The target is an alginate biosynthesis regulatory protein from Alishewanella, or possibly one domain of it.

Target sequence: MNILIVDDEPLARSRLRRLLAECAVNAVVTEAASAEQARQLAASLQPDLVLLDISMPGESGLQLAEAFANSTLPPALIFVTAYPEHALAAFNVHPVDYLLKPVSLSQLQRSLQRACQLNRLQQQPLELPLVSYQHAGLQKTVPLTEVLFFAAEDKYVRMQLADQNILLDKSLHQLEAAYPQLLRIHRQTLINPLYLTAIRQPATGPALAELVQGKYKLPISRRALGTVKQALHS

The site is broad, with hydrophobic patches around target Leu88 and Phe91 and around target Leu194, Tyr195 and Val212. It also includes charged residues such as Arg110 and Glu146. The binder is a helical miniprotein of 84 residues.

Starting binder sequence: DDEPIELDEEDMALLALISALMGKMTREEYNRLYLMVMRLRREARETEDPEEKKRLRRFIKIFKEAFIRRVMAAMSSSSSDSSQ

All structures and outcomes here come from computation, and none from measurements of binding.

## Variant 1

What follows from changing binder Asp2 to Asn? The replacement is predicted to be harmless, with no advantage. Either side chain in this loop rests against target His233, so the charge seems dispensable. The starting design remains the best so far, since only gains are carried forward.

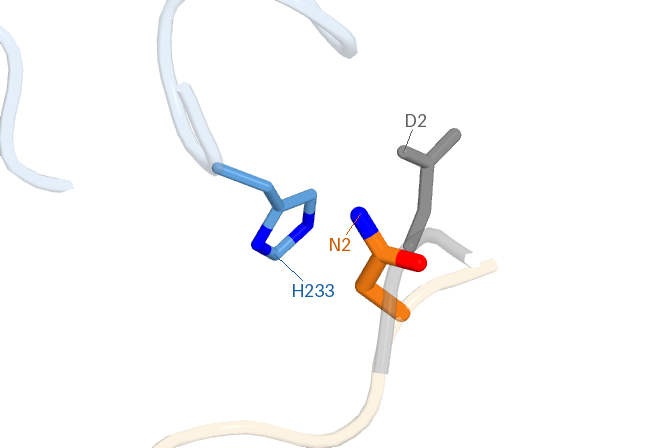
Binder Asp2 (gray) to Asn (orange), with target His233 (blue). Each close-up shows one of several predicted models, with close polar atoms joined by dashes; some don't hold up in repeat predictions, and the text doesn't count them.

## Variant 2

How does the binder fare with Arg27 to Lys and Met38 to Arg, both in helix 2? The pair brings a large predicted loss. Lys27 still touches target Pro143 but lacks the salt bridge to target Glu146, while Arg38 meets target Gln181 as methionine did. Binder Arg41 also loses a hydrogen bond to the backbone of target Ala231. Lysine's shorter reach or the added charge at position 38 could be responsible.

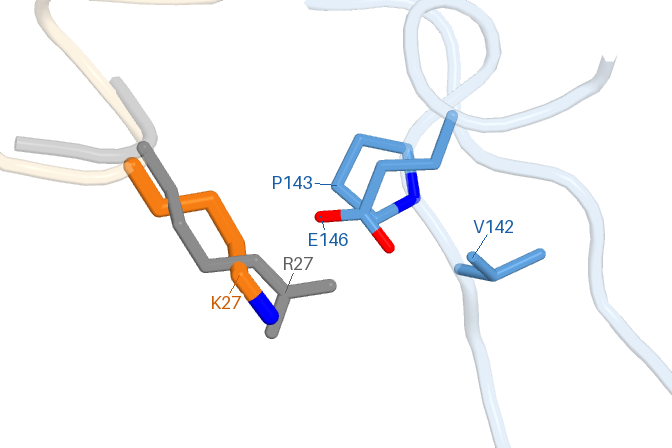
Binder Arg27 to Lys, with target Val142, Pro143 and Glu146.

## Variant 3

Does Arg32 to Lys in helix 2 make a difference? Essentially no change is predicted. The side chain trades contact with target His94 for contact with target Phe91, suggesting that either long, positive residue can find a partner here.

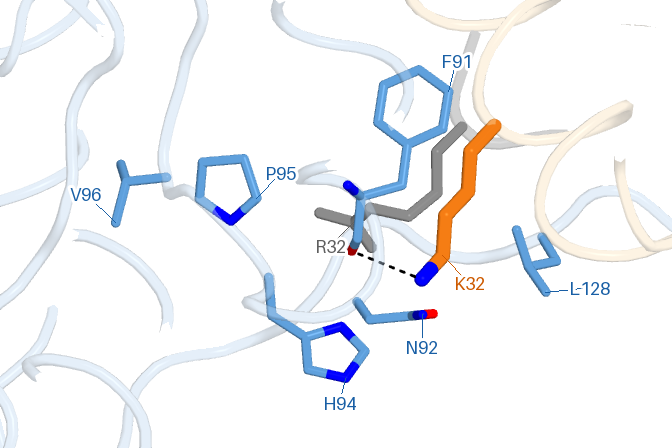
Binder Arg32 to Lys, with target residues including Phe91, His94 and Leu128.

## Variant 4

What about Arg39 to Leu in helix 2 with Phe59 to Leu in helix 3? Together they are predicted to be harmless, though no better. Position 39 swaps glancing contact with target Asp97 and Tyr98 for an equally faint touch on target Arg114. Leu59 gives up phenylalanine's packing against target Pro84 and Leu100. The contacts do not explain why this costs so little.

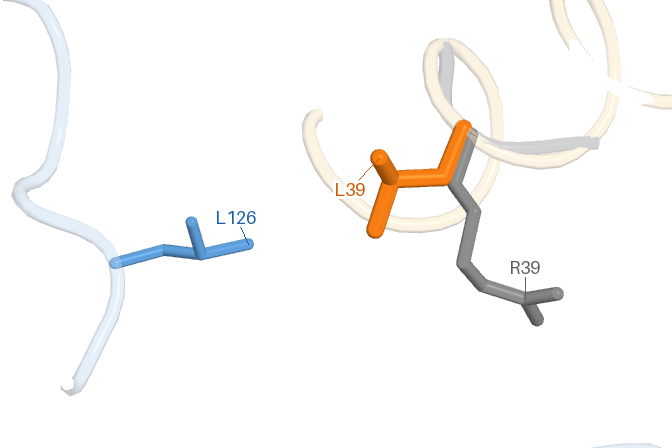
Binder Arg39 to Leu, with target Leu126 and the old binder overlaid on the new pose.

## Variant 5

What happens when Arg32 to Asn accompanies Phe63 to His in helix 3? The combination is predicted to be very harmful. Asn32 stays against target His94, but His63 loses phenylalanine's light touch on target Pro84 and Leu88. The binder shifts, and its Leu35 leaves target Pro129. New polar contacts from binder Asp8 and Glu10 evidently do not compensate. A more polar ring may suit the hydrophobic patch poorly, although the shorter residue 32 could also matter.

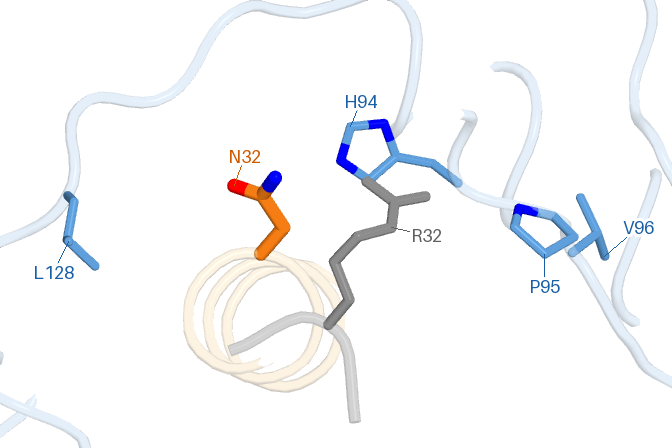
Binder Arg32 to Asn, with target His94, Pro95, Val96 and Leu128.

## Variant 6

What comes of two charge reversals in helix 2, Arg27 to Glu and Arg41 to Glu? The result is a predicted loss. Position 27 forfeits its salt bridge to target Glu146 and now only grazes target Pro143. Glu41 loses arginine's packing against target Pro193 and its hydrogen bonds to the backbone of target Ala231 and Ser234. Glutamate can neither pair with another negative charge nor donate those bonds, so either replacement could contribute.

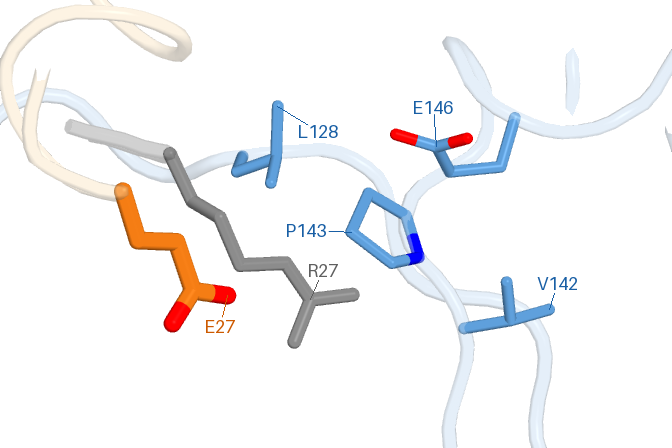
Binder Arg27 to Glu, with target Leu128, Val142, Pro143 and Glu146.

## Variant 7

How does the binder respond to Asp2 to Ser? The prediction is about the same as before. Serine makes no lasting contact with target His233, which suggests that this loop contact contributes little.

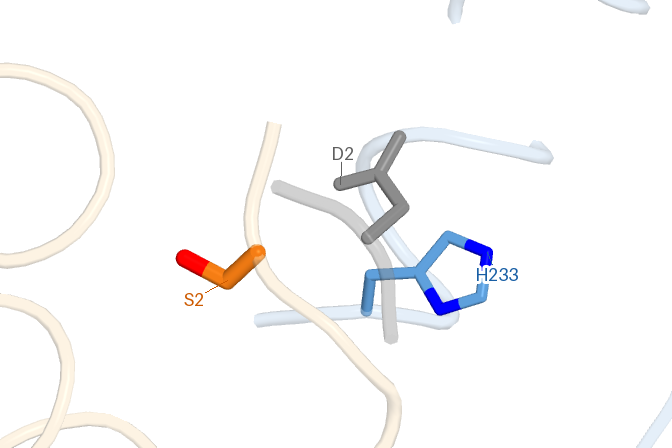
Binder Asp2 to Ser, with target His233.

## Variant 8

What does Tyr30 to Arg do in helix 2? It is predicted to be helpful, and this variant becomes the best design so far. Tyrosine only brushes target Thr145, and arginine has no stable target partner, so direct contacts do not explain the gain. Nearby binder Arg32 adds packing against target Phe91 and Leu128, hinting at an indirect effect.

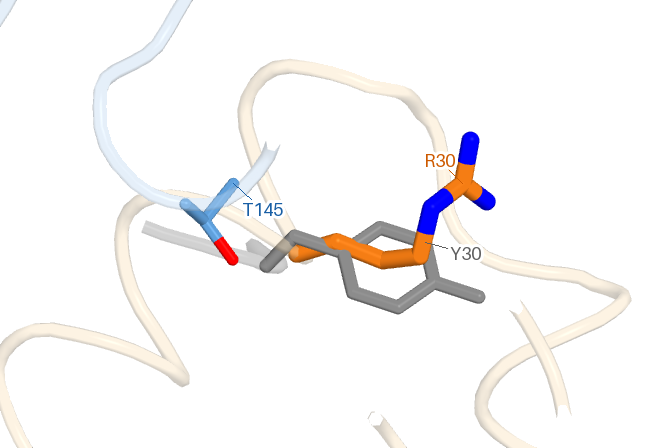
Binder Tyr30 to Arg, with target Thr145.

## Variant 9

With Arg30 in place, what is the effect of Glu43 to Gln in helix 2? It is predicted to be harmless but brings no gain, so Glu43 stays. Glutamate forms a salt bridge with target Arg110 while lying near the negative target Asp97. Glutamine instead hydrogen bonds to target Gln107. That bond and the relief from repulsion may offset the lost bridge.

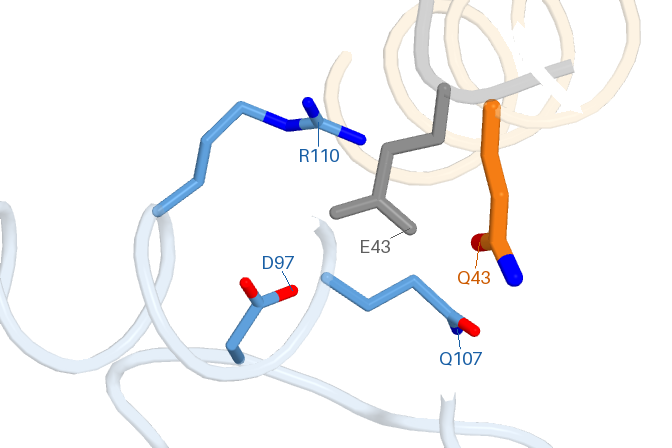
Binder Glu43 to Gln, with target Asp97, Gln107 and Arg110.

## Variant 10

Does Arg55 to Gln in helix 3 matter? Neither gain nor loss is predicted. Arginine lies against target Leu100 and hydrogen bonds to the backbone there and at Lys101, whereas glutamine holds no consistent contact. These bonds apparently add little, perhaps because water can satisfy the same groups.

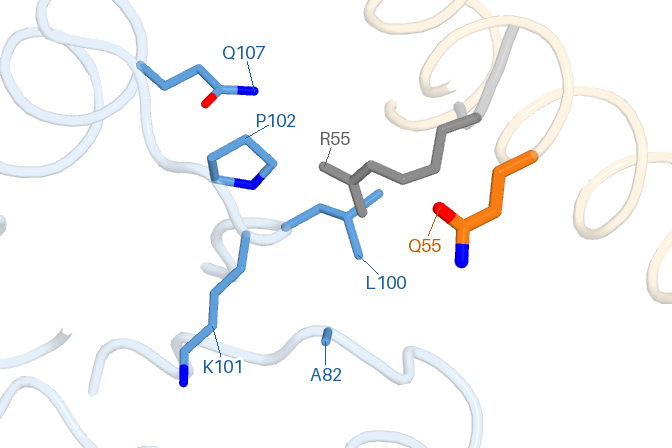
Binder Arg55 to Gln, with target residues including Leu100, Lys101 and Pro102.

## Variant 11

What results from Glu43 to Pro? A large loss is predicted. Proline sits against target Leu100 and Gln107, without the salt bridge to target Arg110. The binder shifts, gaining some contacts while its Arg27 and Asn31 come away from target Pro143. Proline lacks the backbone hydrogen that a helix relies on, so it probably distorts helix 2.

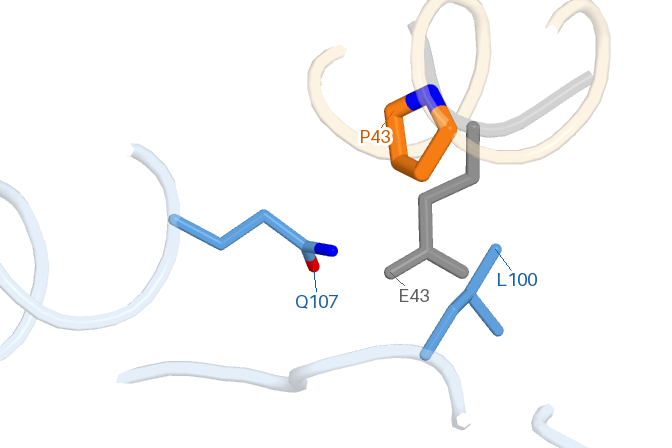
Binder Glu43 to Pro, with target Leu100 and Gln107 and the old binder overlaid on the new pose.

## Variant 12

How does Leu21 to Tyr in helix 1 compare with the best design so far? It is predicted to be neutral. The ring keeps leucine's contact with target Leu88 and also reaches target Ala89, but the extra surface seems to offer no net benefit.

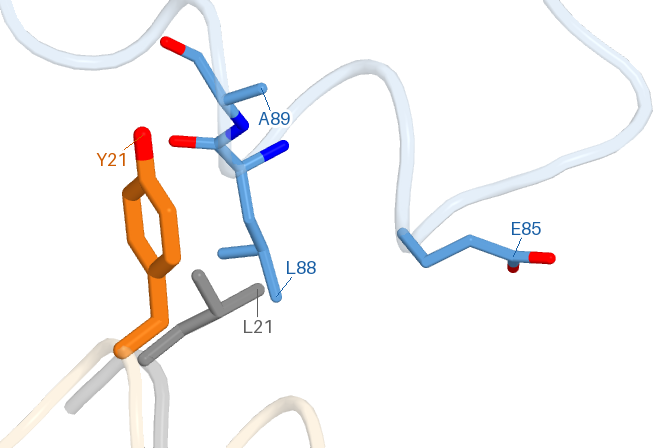
Binder Leu21 to Tyr, with target Glu85, Leu88 and Ala89.

## Variant 13

What happens with Arg41 to Met and Phe59 to Leu together? They give a predicted gain, and both join Arg30 in the best design so far. Met41 remains against target Pro193 but gives up contact with target Ser234 and the backbone hydrogen bond to target Ala231. Leu59 keeps target Pro84 and loses target Leu100. Meanwhile, binder Glu43 gains a hydrogen bond to target Gln107.

An uncharged, flexible methionine may suit the proline ring. Still, neither replacement can take the credit alone, because the neutral variant 4 also combines Leu59 with another change.

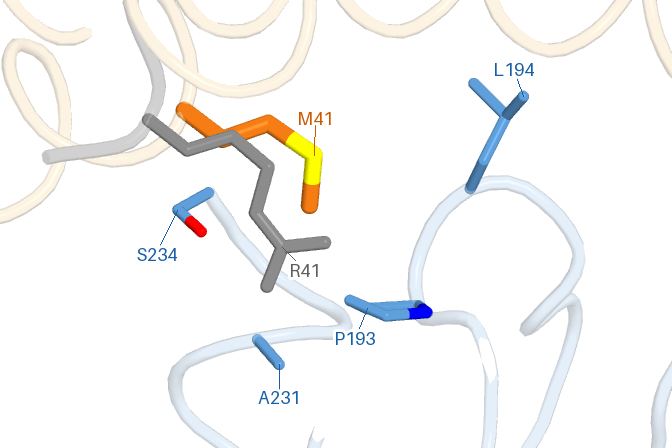
Binder Arg41 to Met, with target Pro193, Leu194, Ala231 and Ser234.

## Variant 14

How does this design take Glu43 to Leu? The replacement is predicted to be harmful and is not kept. Leucine loses the hydrogen bond to target Gln107 and the salt bridge to target Arg110, and merely skims target Tyr98 and Arg114. Binder Arg39 also loses its salt bridge to target Asp97. Since glutamine is tolerated in variant 9, polar bonding probably matters more here than charge itself.

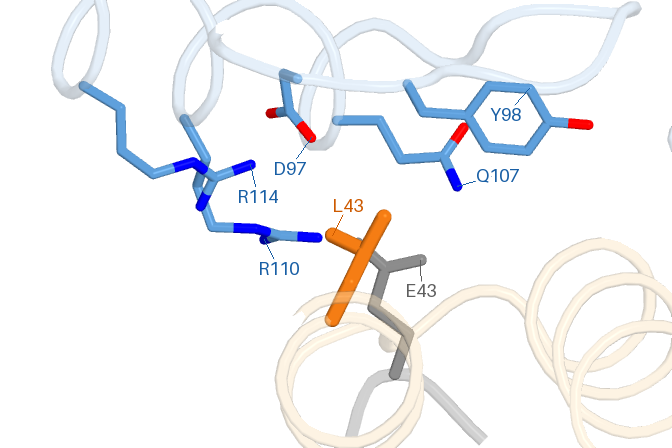
Binder Glu43 to Leu, with target Asp97, Tyr98, Gln107, Arg110 and Arg114.

## Variant 15

What do Asp1 to Ser at the binder's N-terminus and Ile60 to Val in helix 3 change? The pair is predicted to be harmless, leaving the best design so far in place. Ser1 just reaches target His233, where aspartate has no settled contact, and Val60 touches target Ser234 as isoleucine did. Such modest differences fit the unchanged outcome.

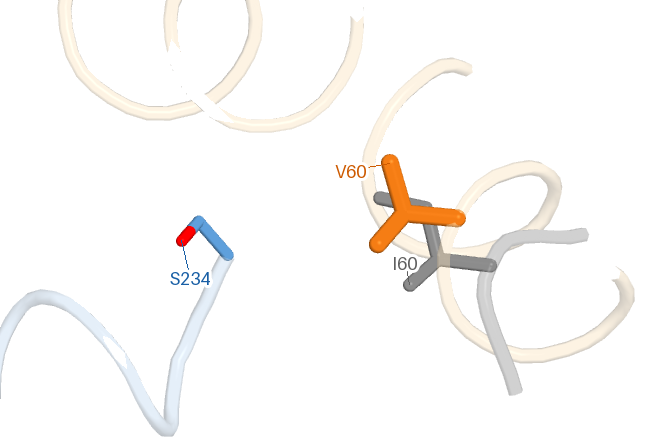
Binder Ile60 to Val, with target Ser234.

## The design and its interface

The best design overall is variant 13, carrying Tyr30 to Arg, Arg41 to Met and Phe59 to Leu. It represents a large predicted gain over the start, and its interface is modelled with confidence.

Final binder sequence: DDEPIELDEEDMALLALISALMGKMTREERNRLYLMVMRLMREARETEDPEEKKRLRRLIKIFKEAFIRRVMAAMSSSSSDSSQ

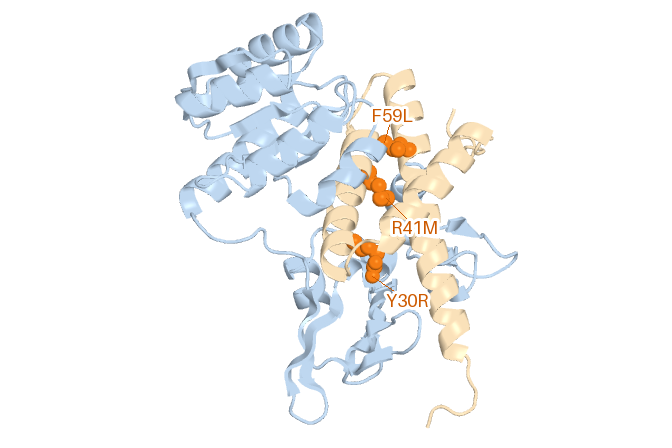
The final complex, with the target pale blue, the binder pale orange and side chains that differ from the start as orange spheres.

The predictions favor an interface carried mainly by helices 2 and 3, with hydrophobic side chains over both patches. Binder Leu33, supported by Ile18 and Leu21 of helix 1, covers the region of target Leu88 and Phe91. Binder Tyr34 and Phe67 meet target Leu194, while binder Ile68, Val71, Met72 and Met75 gather around target Val212. Of these, only position 21 is varied, so their roles rest on the modelled structure.

Among the varied binder positions, the predictions favor arginine at 27 facing target Glu146, and glutamate or glutamine at 43 near target Gln107 and Arg110. They also favor arginine at 30, despite its lack of a direct partner, and methionine at 41 together with leucine at 59, each against a target proline. Positions 2 and 55 appear forgiving.

They argue against leucine and especially proline at 43. Three pairs are also disfavored, though blame within each is unresolved: Lys27 with Arg38, Glu27 with Glu41, and Asn32 with His63.